Designing a nanobody against a WYL domain-containing protein

An isoleucine on an exposed strand is the landmark of this site on a WYL domain-containing protein from Bacillaceae. The binder is a nanobody of 119 residues. All structures and outcomes here come from a structural model, so they are plausible predictions that no experiment has verified.

The target sequence: MNSTFKCCLEQQTPVEIIYLAANGHITQRTILIKGINGHTVRARCLLRNQERTFKLNHILAARMVKGRRTESA

The starting binder: EVQLVESGGGVVQPGGSLRLSCAASGSISNIKAMAWYRQAPGKQRELVALIFGDWPEHSADSVKGRFTISRVNAKDTVYLQMNSLRPEDTALYYCYMSIREYDHDYSYWGQGTLVTVSS

Folding the sequences together gives this model.
Amino acid sequence: MNSTFKCCLEQQTPVEIIYLAANGHITQRTILIKGINGHTVRARCLLRNQERTFKLNHILAARMVKGRRTESA
Amino acid sequence: EVQLVESGGGVVQPGGSLRLSCAASGSISNIKAMAWYRQAPGKQRELVALIFGDWPEHSADSVKGRFTISRVNAKDTVYLQMNSLRPEDTALYYCYMSIREYDHDYSYWGQGTLVTVSS
Repeated sequence: MNSTFKCCLEQQTPVEIIYLAANGHITQRTILIKGINGHTVRARCLLRNQERTFKLNHILAARMVKGRRTESA
Repeated sequence: EVQLVESGGGVVQPGGSLRLSCAASGSISNIKAMAWYRQAPGKQRELVALIFGDWPEHSADSVKGRFTISRVNAKDTVYLQMNSLRPEDTALYYCYMSIREYDHDYSYWGQGTLVTVSS
């Protein structure tokens, strides 16, 4: 997972993640990574065009996005 | 309104197996996530296993290799096969389902089914 994030940061490739929020909700987000610290990922959430910080141990899965995210998927 | 109904909980000896099931009692479309959570006495609720869309299945490290989440085709039913049960797996197990419509997430929780692992 960390190697995927480093690659996406270097290449500025969007990544889809499954994120476990603090309230226990599970969401899918498409993010553009801006920085990686040992415990967190700073990224722009592309749906809402907002920067957010994500806890690495709350990212359940990640994958690179080839194209634009669709809302009906 | 949608209600999630869990079943399959009970008392089992260490090393035993149980299969939990969860079904929606109402109309749900566009389910993106199906999951099982558990809450042991005095502990926070924790995610146990997850199916999210076309992603690979996810399990907590504490249950990897022992628990398997699965989904029935064409139905909004999710199962948790629990093998090699241990006393620390004793908890109230909750079903979770979510949908994503447009830019909103809607989540549904079951009432829980009790699993007790003891000699």

Residues are numbered sequentially along each chain, not by an antibody scheme. The landmark is target Ile26, which the starting binder surrounds with Tyr37 and Leu47 from its framework and Leu50 and Phe52 from CDR2. Binder Tyr37 and Tyr96 hydrogen bond to the backbone of target Gly24 and Ile26, respectively, while binder Trp55 spreads across the neighbouring strands. Each mutant is compared with the current lead, the best design so far.

Is it bad news for binding to swap Asp54 to Ser in CDR2, with Tyr102 to His and Ser107 to Tyr in CDR3?

Result: No, the prediction is neither good nor bad, and the starting binder stays. Ser54 gives up a salt bridge to target Arg63, Tyr107 rests on target His25 as the serine did, and position 102 remains out of contact. Binder Tyr96 also gains packing on His25. The salt bridge may be dispensable, or the other swaps may offset its loss.

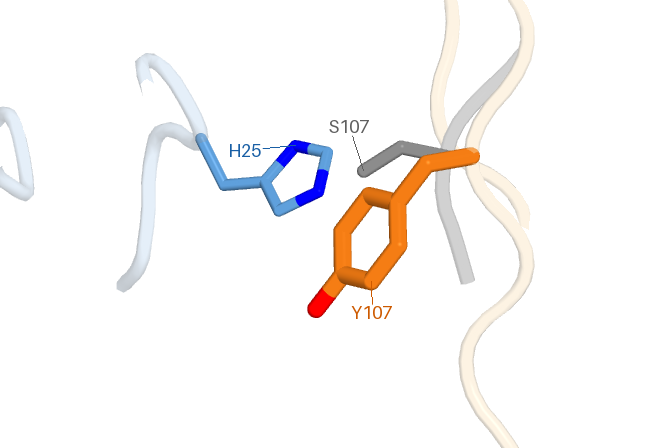
Ser107 to Tyr beside target His25, with the old side chain gray, the new one orange and target residues blue. Dashes in these pictures mark polar contacts in a single prediction; the description keeps to bonds found in a majority of the models.

Is the Tyr102 to Asp mutant an improvement over the current lead?

Result: No, it is predicted to be on par and is not kept. Neither side chain holds a contact with the target, which probably explains why a ring can give way to a charge here.

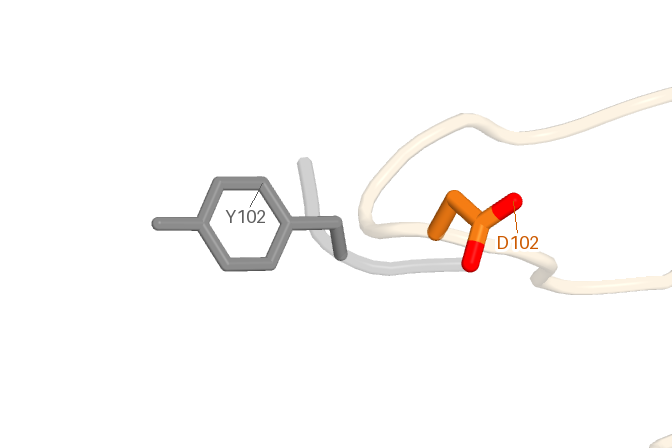
Tyr102 to Asp, with the old binder laid onto the new pose and no target residue near enough to draw.

Would Phe52 to Asp and Trp55 to Ile in CDR2, plus Arg100 to Tyr in CDR3, make the binder better?

Result: Probably not; it looks far worse, and the model cannot place it on the target with confidence. Phe52 had covered target Ile18, Ile26, Thr27 and Gln28, and Trp55 had stretched from target Glu16 to Arg63, while Arg100 had no lasting contact. Removing both aromatic rings is the likely cause, though the swaps cannot be separated.

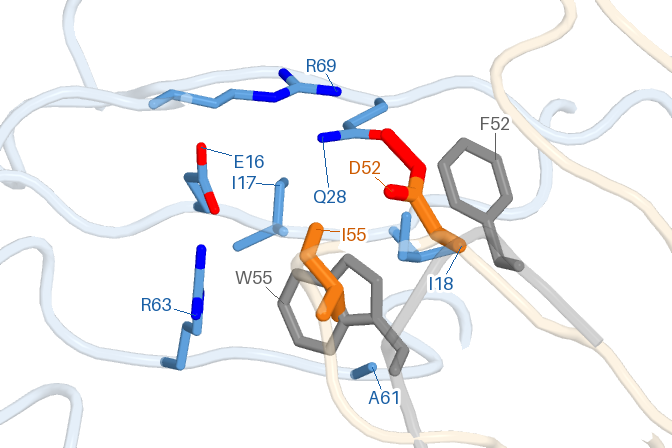
Trp55 to Ile and Phe52 to Asp, with target residues including Glu16, Ile18, Gln28 and Arg63.

Should Lys32 to Tyr, in CDR1, bind worse than the current lead?

Result: No, it should bind about the same, so Lys32 stays. The lysine makes no persistent contact and the tyrosine only grazes target Ile26, apparently burying too little surface to matter.

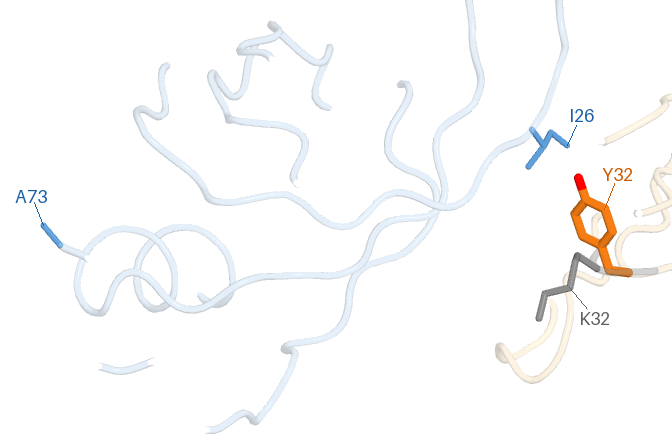
Lys32 to Tyr, with target Ile26 and Ala73.

Is it bad news to swap Ile99 to Arg, Asp103 to Asn and His104 to Glu, all in CDR3?

Result: No, the prediction is good news, and this mutant becomes the current lead. None of the old side chains held on to the target. Now Asn103 packs against target Leu47 and Glu104 forms a salt bridge with target Arg48, while Arg99 stays free. Binder Tyr96 also settles against target His25. Reaching this target loop, with an acid to meet its arginine, plausibly helps, but the credit belongs to the three swaps as a set.

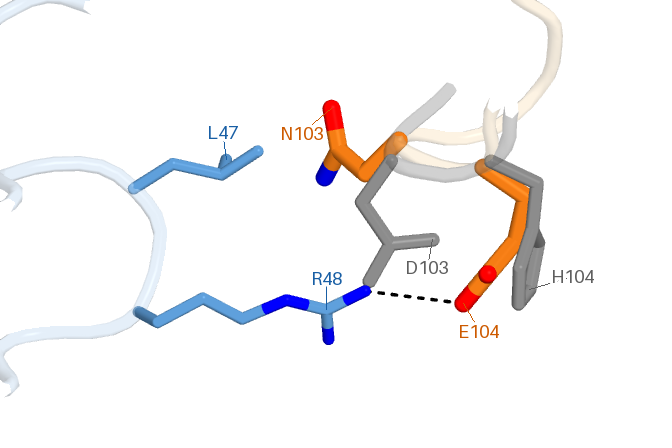
Asp103 to Asn and His104 to Glu, with target Leu47 and Arg48.

Is the Phe52 to Tyr mutant, in CDR2, an improvement?

Result: Yes, a predicted improvement, and it is carried forward. The ring keeps its packing on target Ile18, Ile26, Thr27 and Gln28 and gains a hydrogen bond to the backbone of Gln28. Tyrosine differs from phenylalanine only by a hydroxyl, so it seems to add a polar anchor without sacrificing the hydrophobic fit.

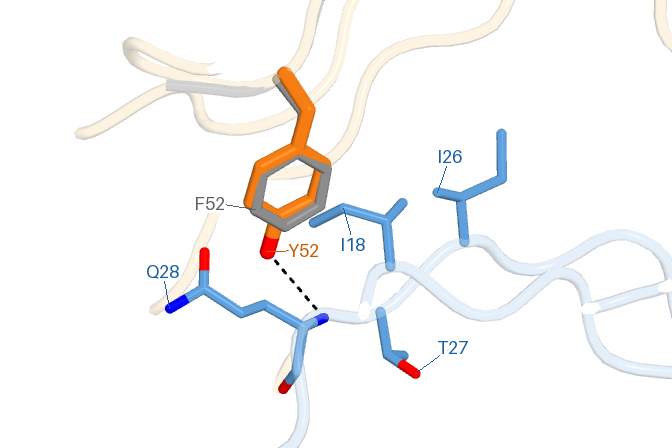
Phe52 to Tyr among target Ile18, Ile26, Thr27 and Gln28.

Would Ser98 to Tyr, in CDR3, make the binder better?

Result: Probably not; it looks far worse. Both side chains merely brush target Ile26, but the neighbours suffer. Binder Tyr96 loses its packing on target His25 and its backbone bond to Ile26, and framework Arg45 loses a hydrogen bond to the backbone of target Asn23. Binder Trp55 picks up target Ile17, evidently too little to compensate. The bulky ring may push the binder out of position.

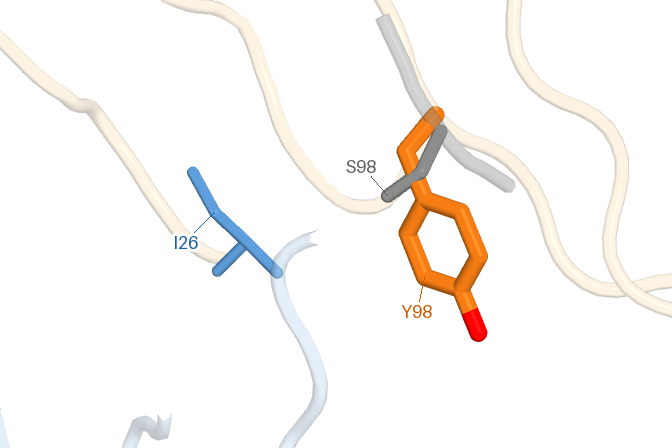
Ser98 to Tyr beside target Ile26.

Should Tyr52 to Ser bind worse than the current lead?

Result: Yes, it is expected to bind far worse. Serine only skims target Ile18 and Gln28, leaving behind the ring's broad packing and its hydrogen bond. Binder Arg100 finds the Gln28 backbone, but binder Arg45 lets go of target Asn23. A hydroxyl seems of little use here without a ring to fill the space and position it.

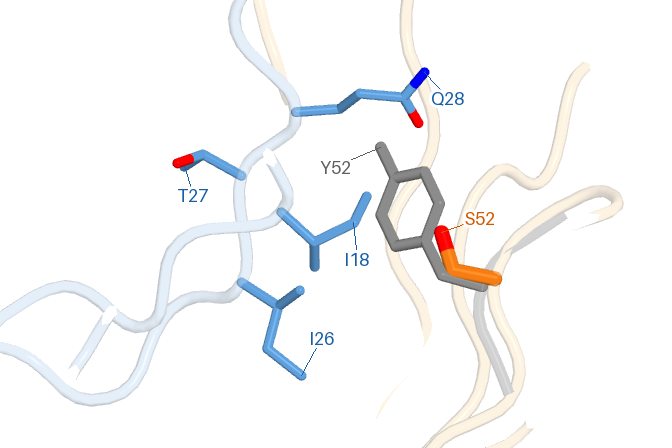
Tyr52 to Ser, with target Ile18, Ile26, Thr27 and Gln28.

Is Tyr96 to Thr, at the base of CDR3, bad news for binding?

Result: Yes, the prediction is very bad news. Tyrosine lies against target His25 and Ile26 and bonds to the Ile26 backbone, whereas threonine keeps no contact. Binder Tyr37 also comes off target Leu20 and Ile26, and binder Arg45 off target Asn23, despite small gains in CDR2. Tyr96 appears to secure this whole side of the interface.

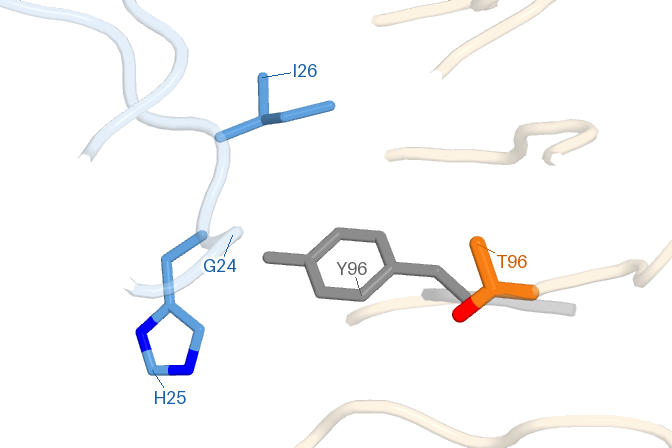
Tyr96 to Thr, with target Gly24, His25 and Ile26.

Is a mutant combining Tyr52 to Leu, Tyr96 to Phe and Arg100 to Lys an improvement?

Result: No, it is a large predicted step backward. Leu52 retains only target Ile18, Phe96 has no stable contact, and Lys100 loses the arginine's faint touch on target Gln28 and Leu47. Several framework contacts go too. Each swap looks mild, yet together they remove both tyrosine bonds to the target backbone, suggesting that hydrophobic bulk alone is not enough.

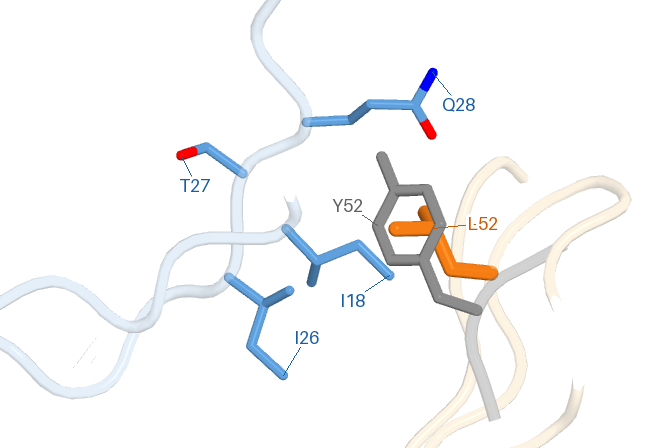
Tyr52 to Leu, with target Ile18, Ile26, Thr27 and Gln28.

Would Asp105 to Ile, in CDR3, make the binder better?

Result: Probably not; it looks worse. Isoleucine packs on target Thr27, which the aspartate hardly reaches, but binder Arg45 loses its bond to target Asn23 and binder Tyr96 its packing on target His25. The local gain may come at the price of shifting established contacts.

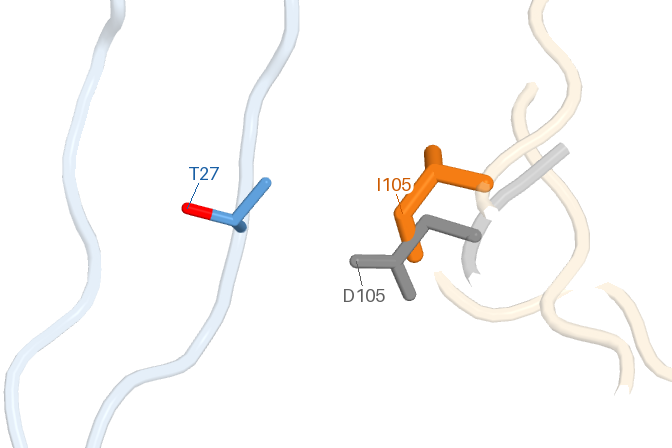
Asp105 to Ile beside target Thr27.

Should Ser107 to Gly, in CDR3, bind worse than the current lead?

Result: No, it should bind about the same, and the lead is unchanged. Glycine nearly loses touch with target His25, and binder Tyr52 slips off target Thr27. Meanwhile binder Tyr96 hydrogen bonds to His25, and binder Arg100 and Asp105 to the backbone of target Gln28. These changes may cancel, or the serine may simply contribute little.

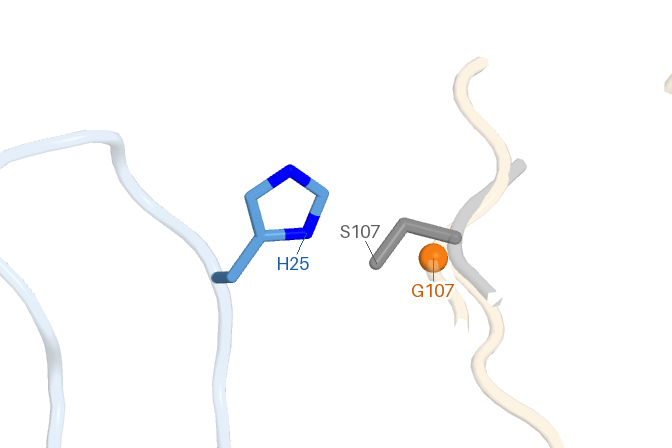
Ser107 to Gly beside target His25.

Is it bad news to swap Tyr52 to Glu, Trp55 to Ile and Ser107 to Lys?

Result: Yes, very bad news in the model, which finds no reliable bound arrangement. The old residues covered target Ile18, the run from His25 to Gln28, and Ala61 to Arg63. As in the earlier mutant with Asp52, an acid replaces a ring beside hydrophobic target residues while the tryptophan disappears. That shared pattern is suggestive, but isolates no single swap.

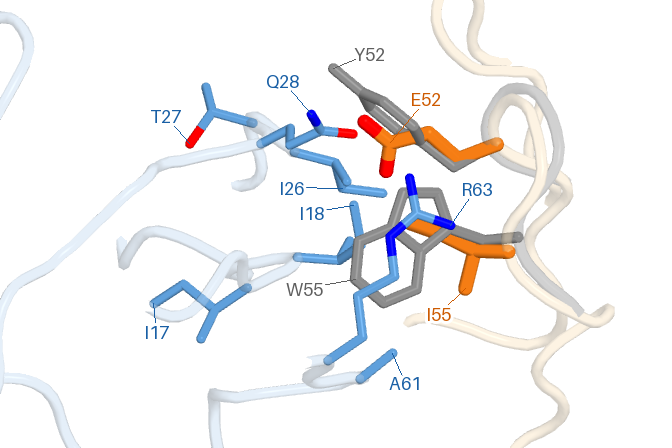
Trp55 to Ile and Tyr52 to Glu, laid onto the earlier design's pose, with target residues including Ile18, Ile26, Gln28 and Arg63.

Is the Leu50 to Ser mutant, in CDR2, an improvement?

Result: No, it is a predicted step backward. Leucine presses on target Ile26, while serine only grazes Ile26 and Leu60. Binder Ala33 and Leu47 pick up packing, but binder Tyr37 leaves Ile26 and Tyr52 loses its backbone bond to target Gln28. A small polar residue probably leaves a gap in this hydrophobic cluster.

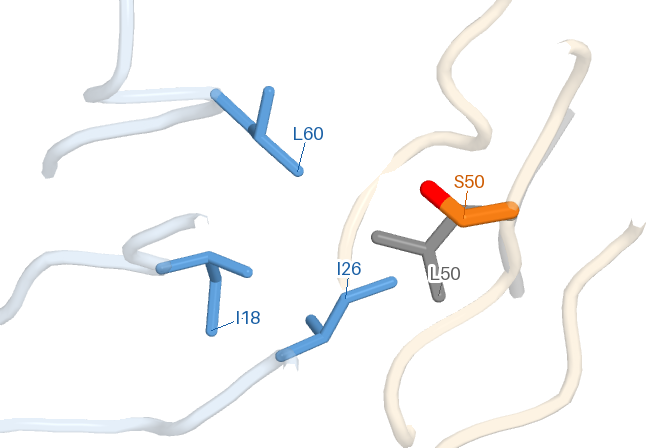
Leu50 to Ser, with target Ile18, Ile26 and Leu60.

Would Tyr52 to His make the binder better?

Result: Probably not; it looks worse. Histidine still packs on target Ile18 and Gln28, but misses Ile26, Thr27 and the backbone hydrogen bond. The predicted loss is smaller than with serine, consistent with a shorter, more polar ring doing part of the job.

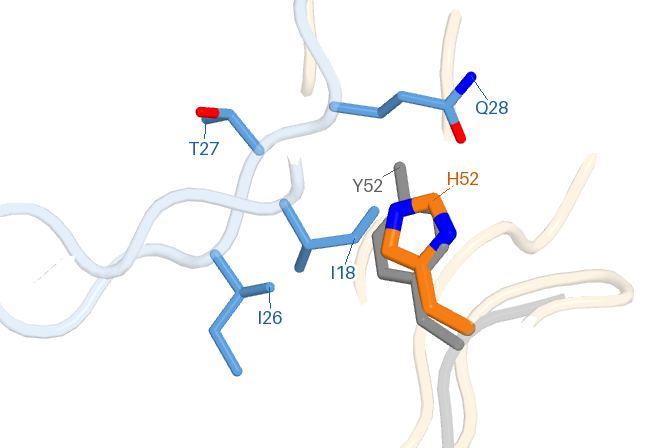
Tyr52 to His, with target Ile18, Ile26, Thr27 and Gln28.

Should Arg100 to Tyr, alone this time, bind worse than the current lead?

Result: Yes, it is predicted to bind worse. This CDR3 arginine only lightly touches target Gln28 and Leu47, and tyrosine holds no contact. Framework Trp109 comes off target Gly24, while binder Trp55 gains target Ile17. These small shifts do not clearly explain the loss.

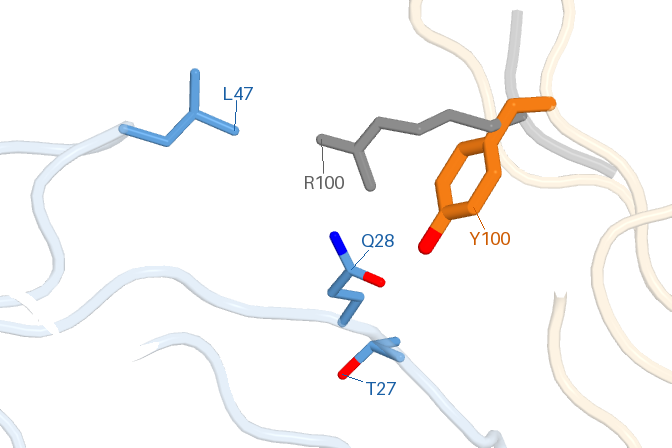
Arg100 to Tyr, with target Thr27, Gln28 and Leu47.

Is Ser107 to His bad news for binding?

Result: No, the model calls it good news, and it becomes the current lead. Histidine keeps the packing on target His25 and adds a hydrogen bond to it. Glycine here made no clear difference, nor did the mutant containing Tyr107, so the benefit may come from a ring that both packs and bonds.

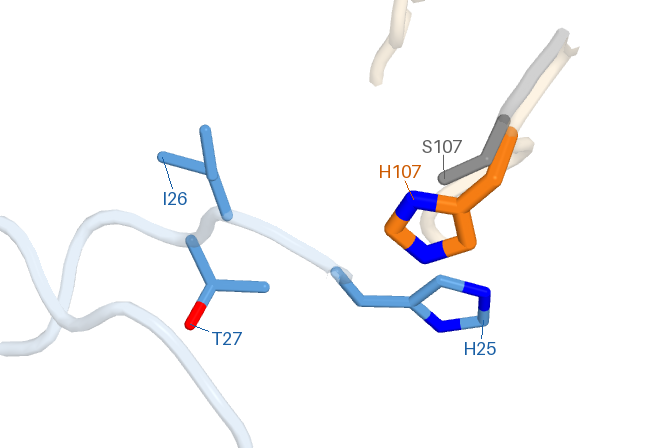
Ser107 to His, with target His25, Ile26 and Thr27.

Is a mutant with Leu50 to Phe, Trp55 to Phe and Ser98 to Tyr an improvement?

Result: No, it is predicted to be a long step backward. Phe50 extends from target Ile26 to Ile18 and Leu60, and Tyr98 reaches target Thr27. Phe55 keeps most of the tryptophan's packing but loses target Gln28 and the hydrogen bond to it. Binder Tyr52 also loses its backbone bond, and framework contacts thin out. Tyr98 was already costly alone, so neither phenylalanine can be judged separately.

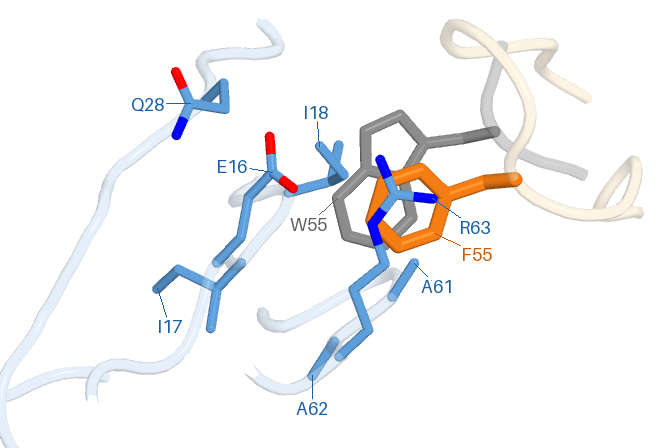
Trp55 to Phe, with target residues including Glu16, Ile18, Gln28 and Arg63.

Would Tyr96 to Glu, Ser98 to Gly and Arg100 to Gln make the binder better?

Result: Probably not; it looks far worse. Glu96 only skims target Gly24, His25 and Ile26, without the tyrosine's backbone bond, and Gly98 loses the serine's slight contact. Gln100 bonds to the backbone of target Gln28, but binder Tyr37 loses its packing on target Leu20, Gly24 and Ile26. The resemblance to the Thr96 mutant points to the missing tyrosine, without proving it.

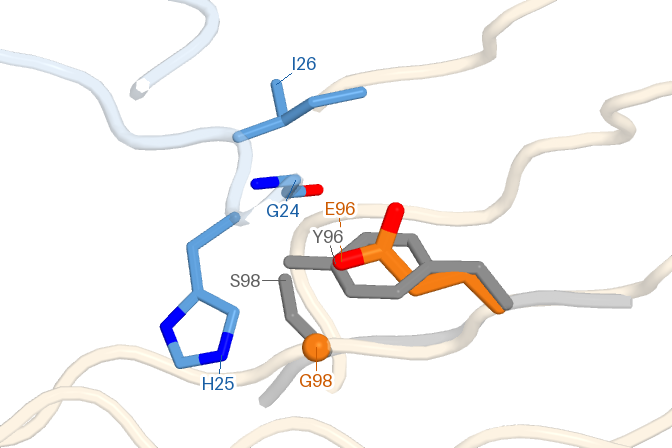
Tyr96 to Glu and Ser98 to Gly, with target Gly24, His25 and Ile26.

The best design overall carries Phe52 to Tyr, Ile99 to Arg, Asp103 to Asn, His104 to Glu and Ser107 to His. It is predicted to bind far better than the starting binder, with a confidently modelled interface.

The final binder: EVQLVESGGGVVQPGGSLRLSCAASGSISNIKAMAWYRQAPGKQRELVALIYGDWPEHSADSVKGRFTISRVNAKDTVYLQMNSLRPEDTALYYCYMSRREYNEDYHYWGQGTLVTVSS

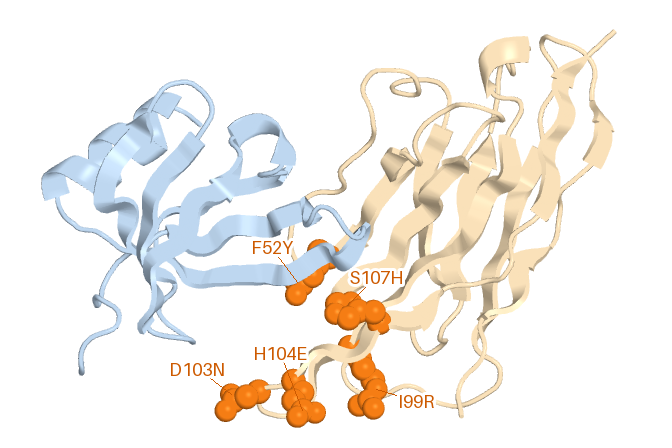
The whole final complex, with the target pale blue, the binder pale orange and side chains that differ from the start as orange spheres.

For this target, the predictions favor hydrophobic cover around Ile26, combined with hydrogen bonds to the nearby backbone. Binder positions 52 and 96 do best as tyrosines, which supply both. Position 50 prefers leucine to serine, alongside framework Tyr37 and Leu47. Trp55 provides broad cover from target Ile18 to Arg63, although it was never swapped alone.

At the rim, the predictions favor His107 against target His25, and Arg99, Asn103 and Glu104 as a group. Asn103 still packs on target Leu47 in the final model, but the Glu104 salt bridge is no longer among its steady contacts. Binder positions 32 and 102 appear tolerant.

The predictions argue against shrinking either key tyrosine, adding bulk at binder position 98, or replacing Arg100 with tyrosine or Asp105 with isoleucine. Acids at 52 or 96 also look unpromising, though they appeared only with other swaps. Above all, they favor new contacts that leave the existing grip on the target's Ile26 strand intact.